# Side-chain swaps in a nanobody against a DUF3263 protein

The target is a DUF3263 domain-containing protein from Microbacterium.

Target sequence: MPLTDRDRAILDFEAEWRRHAGAKEEAIRADLALSPARYYQLLGRLIDTTEAQEHDPMLVKRLRRVRDERLATQSRHASPR

Starting nanobody, numbered sequentially: QVQLQESGGGLVQAGDSLRLSCAASGRTISRYFIGWFRQAPGKEREFVAGISKSGGTTHYADFVKGRFTISRDNVKNTVYLQMNSLKPEDTAVYYCAAARYFVGENAREIFKYWGQGTQVTVSS

A model of the two together, with the target as the first chain:
Amino acid sequence: MPLTDRDRAILDFEAEWRRHAGAKEEAIRADLALSPARYYQLLGRLIDTTEAQEHDPMLVKRLRRVRDERLATQSRHASPR
Amino acid sequence: QVQLQESGGGLVQAGDSLRLSCAASGRTISRYFIGWFRQAPGKEREFVAGISKSGGTTHYADFVKGRFTISRDNVKNTVYLQMNSLKPEDTAVYYCAAARYFVGENAREIFKYWGQGTQVTVSS
Repeated sequence: MPLTDRDRAILDFEAEWRRHAGAKEEAIRADLALSPARYYQLLGRLIDTTEAQEHDPMLVKRLRRVRDERLATQSRHASPR
Repeated sequence: QVQLQESGGGLVQAGDSLRLSCAASGRTISRYFIGWFRQAPGKEREFVAGISKSGGTTHYADFVKGRFTISRDNVKNTVYLQMNSLKPEDTAVYYCAAARYFVGENAREIFKYWGQGTQVTVSS
């Protein structure tokens, strides 16, 4: 299935964002008309699709790597405190 | 911020062609999705056509039916709307608008920068 306009906008926003994370959430609301929670939910599903990989393979490779590193860190949070 | 100025409107007869221009200043147009909207008296402003930052993707409202063509020249910092086979129903003020991203023609709120408009009048 082709990417929707919104899907393409999400991928391109993510690829182009270069500023700190605090400003990102406001930009998501202003530029995409999405809540940050909805944005990340949609992005997380998009990076597993063939269509997103075809659209921006370097972005998808990077985001999958970041997710894998994050999951490795989260598996460690179960350590006794 | 980007400032936009439309030109090229006028009075024409049904079947005629016009080319509208949207010139940008303050910022390069290459950072923006550019859309054309129109507003007839007593009606809401409606999407006409849009073009991606690179020019590789274009969007047209259904009523265009192949009659209009949007293009961009990022070197000249300008977007064009070629309007062919004009009909009296095309009579409106035409606006160009800029958004950083396009999320669909029903999401007008993402277009943050607007021109002042150019009148197109099509007589029968």

All structures and binding effects here are computed, not measured, and may be mistaken.

## CDR2 and CDR3 against the target's helices

Step 1 combines the nanobody swaps H59Y, R100K and Y101N. H59, in CDR2, grazes target D5. In CDR3, R100 grazes target D31, while Y101 lies against target A9, D12, F13, E16, D31 and L32 and hydrogen-bonds to E16. Predicted binding is sharply reduced, with no reliable pose. Asparagine probably cannot cover the ring's broad footprint, though any of the swaps could contribute.

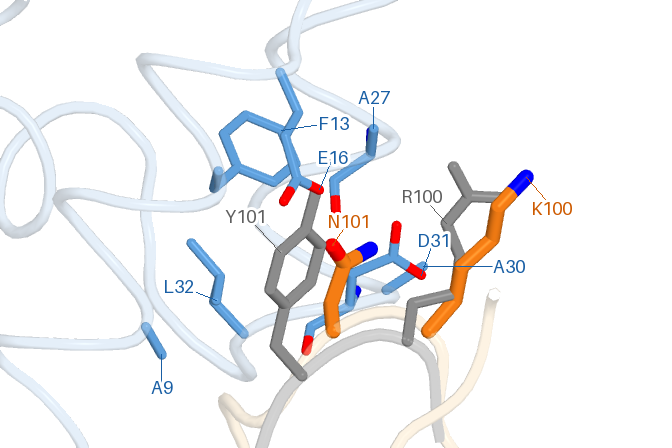
Y101N and R100K overlaid on the earlier pose near target F13, E16 and D31, with old side chains gray, new ones orange and target residues blue. The close-ups each come from a single predicted structure, whose polar contacts are dashed; the discussion ignores those that don't recur across predictions.

Step 2 makes Y101F, F102M and V103A in CDR3, where F102 rests on target D5 and V103 on target L32. Computed binding goes down steeply, and placement becomes uncertain. Losing the tyrosine hydroxyl and shrinking a hydrophobic contact may both hurt.

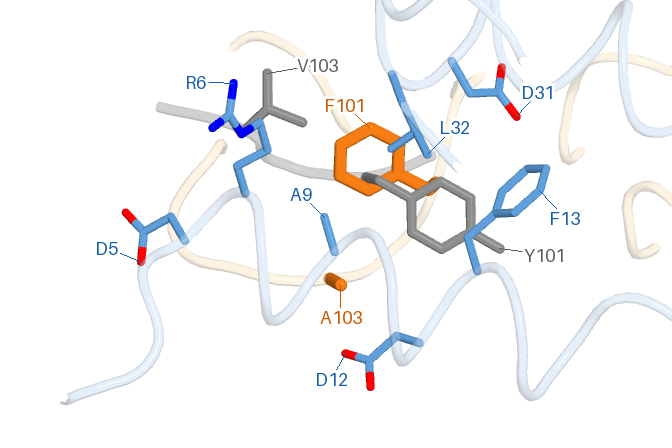
Y101F and V103A near target A9, F13 and L32.

Step 3 repeats Y101F and F102M but puts V103F at the contact with target L32. This variant is also predicted to bind far worse, without a dependable pose. Small and large residues at 103 fare alike, which casts suspicion on the shared swaps.

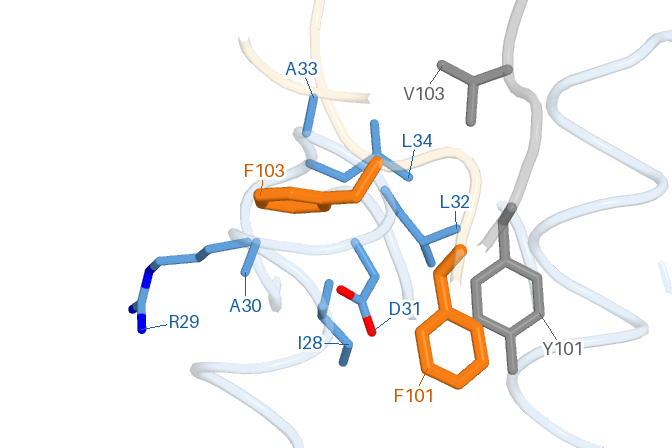
Y101F and V103F overlaid on the earlier pose near target D31 and L32.

Step 4 tries K112M alone, replacing a CDR3 lysine that leans on target A30. Predicted binding is greatly reduced, and no clear pose emerges. Methionine is similarly long but uncharged, so the amine probably matters beside this acidic surface.

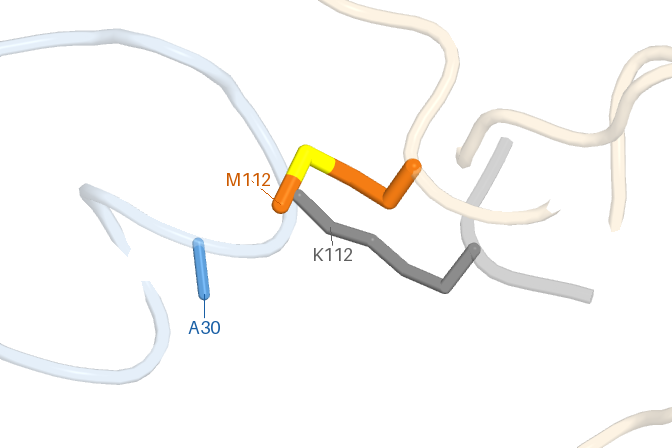
K112M beside target A30.

In step 5, Y101V replaces the ring spanning target A9, D12, F13, E16, D31 and L32. Computed binding drops heavily, leaving no trustworthy pose. This isolates the tyrosine's importance: valine likely lacks the reach to fill the site, and it cannot hydrogen-bond to target E16.

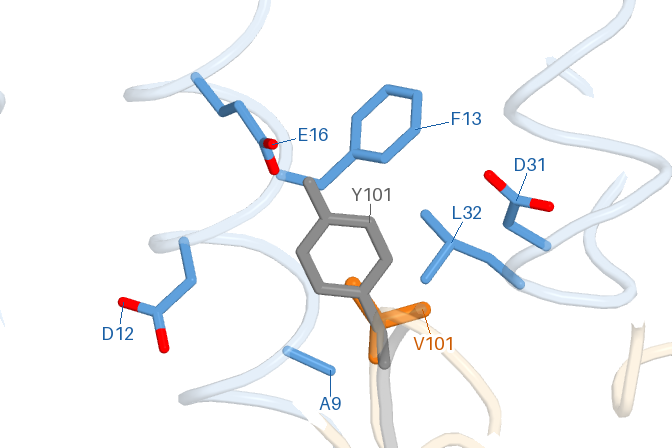
Y101V facing target F13, E16 and L32.

## Along the CDR3 loop

Step 6 lengthens the side chain touching target L32 with V103L. Predicted binding is improved. Leucine keeps that contact and also reaches target R6, plausibly burying more nonpolar surface. This variant becomes the parent, the best design so far and the base for further swaps.

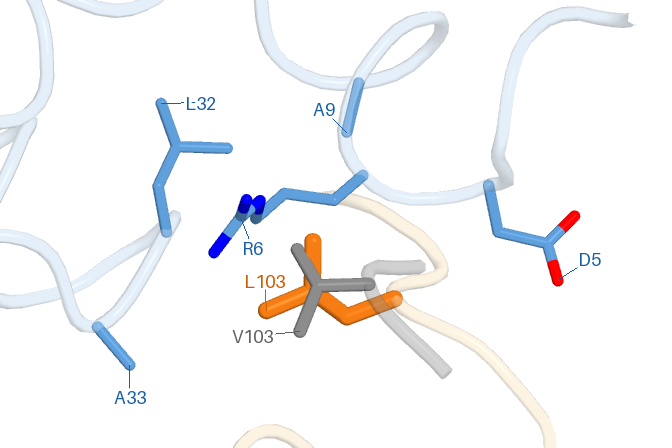
V103L near target R6 and L32.

Step 7 brings Y101G, F102N and L103N to the stretch covering target F13, E16, D5, R6 and L32, among others. The variant is predicted to bind much worse than the parent and has no settled pose. Glycine and asparagine presumably strip away the loop's hydrophobic face.

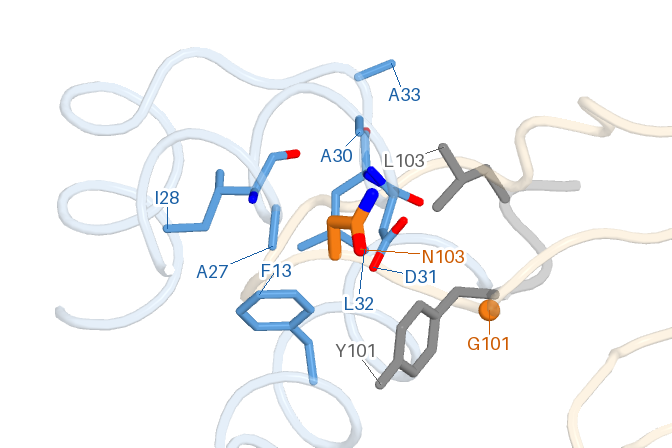
Y101G and L103N overlaid on the earlier pose near target F13 and L32.

Step 8 tests Y101F, F102I and I110V. Y101 bonds to target E16, F102 meets target D5, and I110 sits against target D31, L32 and A33. Computed binding goes far down, with no credible pose. Even chemically mild swaps can be costly together. The missing hydroxyl is again a suspect, but Y101F is never tested alone.

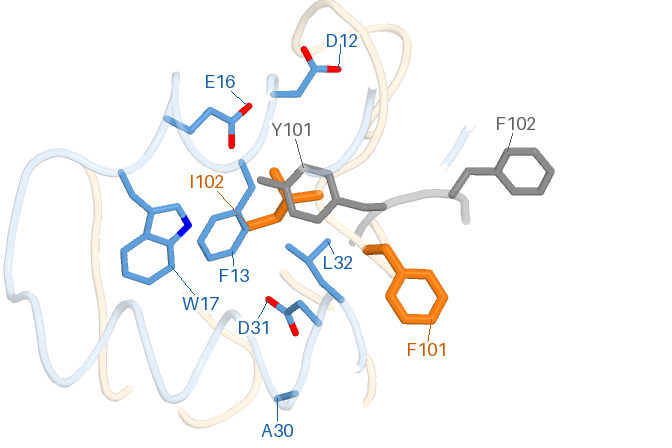
Y101F and F102I near target F13, E16 and D31.

Step 9, G104L, adds a side chain where the nanobody only brushes target D5. Predicted binding is strongly reduced, and the pose is unresolved. The loop may need glycine's flexibility, or there may be no room for leucine.

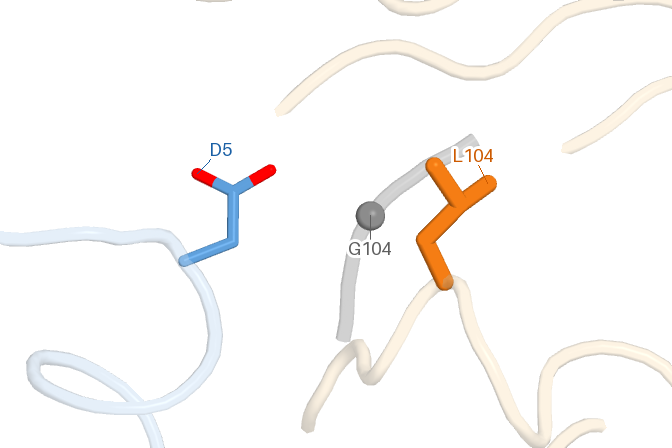
G104L beside target D5.

Step 10 joins L103V, E105P and I110T. L103 touches target R6 and L32, E105 has no lasting contact, and I110 meets target D31, L32 and A33. Computed binding goes up, making this the parent.

V103 now touches only target L32, T110 keeps target D31 and L32, and P105 skims target D5. Nanobody E109 gains target A33, while Y101 loses target A9. Proline may stiffen the loop, and removing a glutamate may ease repulsion from the acidic target, but no swap can be credited separately. Leucine at 103 is evidently dispensable in this setting.

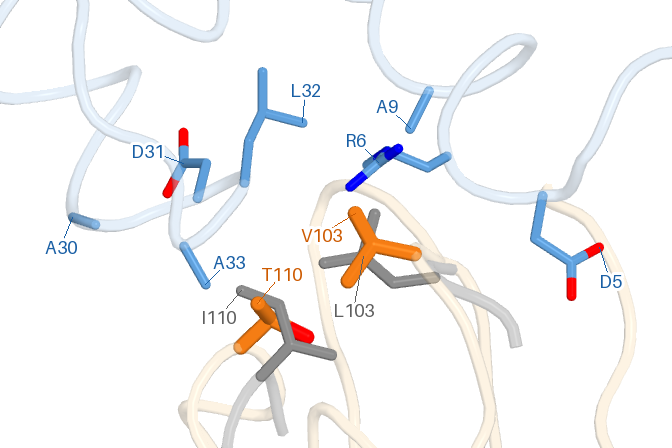
L103V and I110T near target R6, D31, L32 and A33.

## Contacts around target A30, D31 and D5

Step 11 makes K112P. In the current parent, the lysine both rests on target A30 and hydrogen-bonds to its backbone. The variant is predicted to bind far worse. Proline makes no steady contact, and nanobody R100 loses its hold on target D31. Proline cannot donate a hydrogen bond and may also distort the loop.

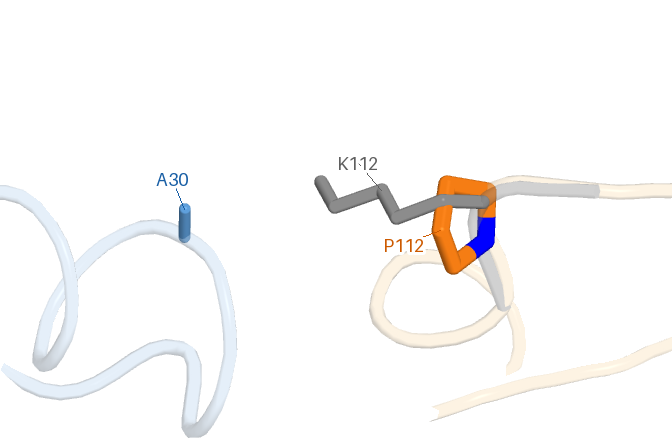
K112P near target A30.

Step 12 offers the same A30 site an aromatic ring through K112F. Predicted binding is again much reduced, this time without a reliable pose. Methionine, proline and phenylalanine all lack lysine's charged amine, suggesting that nonpolar contact cannot replace it.

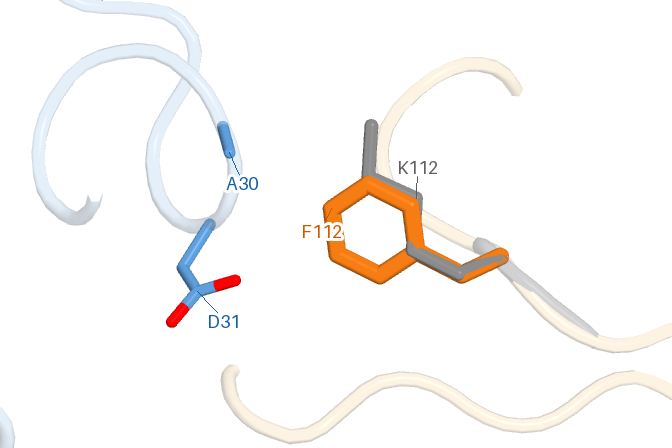
K112F overlaid on the earlier pose near target A30 and D31.

Step 13 introduces Y101R, F102Q and G104E, changing the ring against target F13 and E16 and two residues next to target D5. Computed binding falls sharply, and placement is unclear. Arginine could in principle pair with the target's acids, but it may fit the ring's site poorly, and E104 may repel target D5.

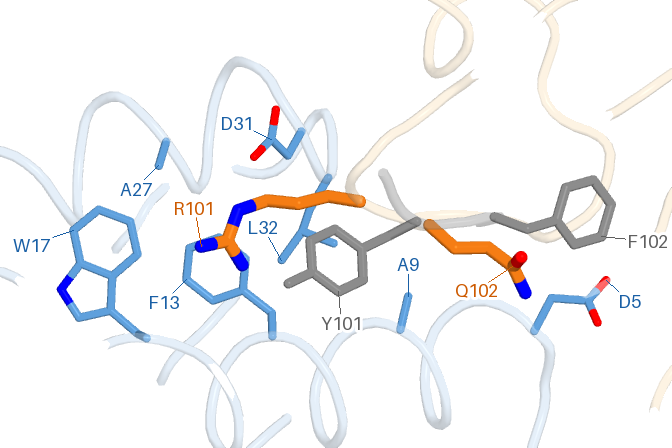
Y101R and F102Q overlaid on the earlier pose near target D5, F13 and D31.

Step 14 applies H59F, R100W and Y101H. In this parent, H59 hydrogen-bonds to target D5, R100 lies against target D31, and Y101 still bonds to target E16. Predicted binding is severely reduced, with no convincing pose. Removing polar partners for the target's acids and shortening the central ring could each contribute.

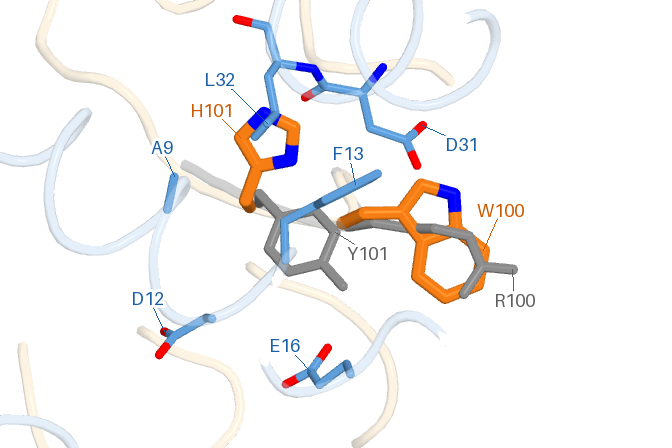
Y101H and R100W near target F13, E16 and D31.

## The rim of the interface

Step 15 tests R108L at a CDR3 position with no steady target contact. Predicted binding is essentially unchanged, so the parent stays. Leucine also remains clear of the target, which probably explains the tolerance. Nanobody Y101 picks up target A9 and T110 picks up target A33, without evident benefit.

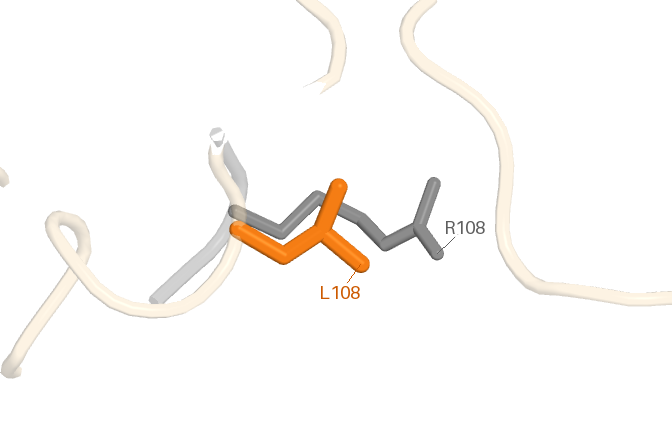
R108L, with no target residue close enough to be drawn.

Step 16 combines S54N in CDR2 with A107T and R108L in CDR3, none at a position that steadily touches the target. The variant is predicted to bind better, and all three swaps are kept. T107 just grazes target A33, while N54 and L108 make no lasting contact. Since R108L alone is neutral, the gain probably involves the other swaps, but the contacts do little to explain it.

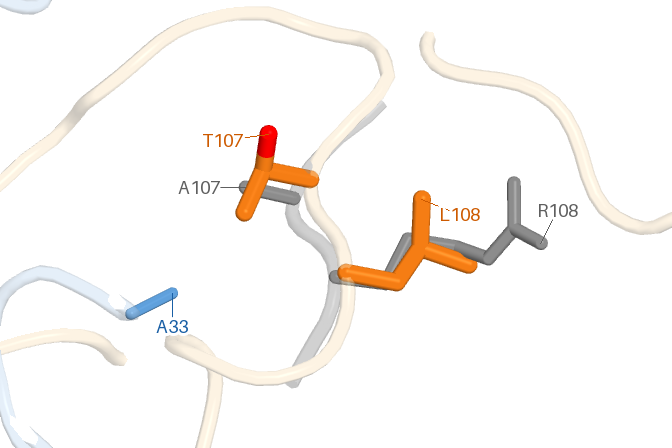
A107T and R108L near target A33.

## The interface as a whole

The best design comes from step 16 and differs from the start by S54N, E105P, A107T, R108L and I110T. It is predicted to bind far better than the starting nanobody, although confidence in its modelled interface is only moderate.

Final sequence: QVQLQESGGGLVQAGDSLRLSCAASGRTISRYFIGWFRQAPGKEREFVAGISKNGGTTHYADFVKGRFTISRDNVKNTVYLQMNSLKPEDTAVYYCAAARYFVGPNTLETFKYWGQGTQVTVSS

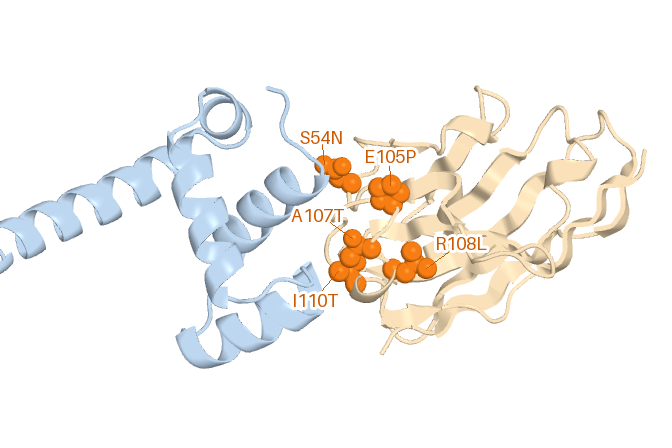
The final complex, with the target pale blue, the nanobody pale orange and side chains that differ from the start as orange spheres.

The predictions favor a tyrosine at nanobody position 101, with its ring against target F13, L32 and their neighbors and a hydrogen bond to target E16. They also favor lysine at 112 by the backbone of target A30, and glycine at 104. Valine or leucine at 103 suits target L32, and threonine at 110 fits beside target D31, L32 and A33.

The modelled interface also uses nanobody K53 in a salt bridge with target E16, H59 and F102 at target D5, R100 at target D31, and E109 at target A33, though none is tested alone. The predictions argue against replacing Y101, making 112 nonpolar or adding bulk at 104. Expected gains lie in keeping that core and adjusting its surroundings, particularly CDR3 positions 105 to 110.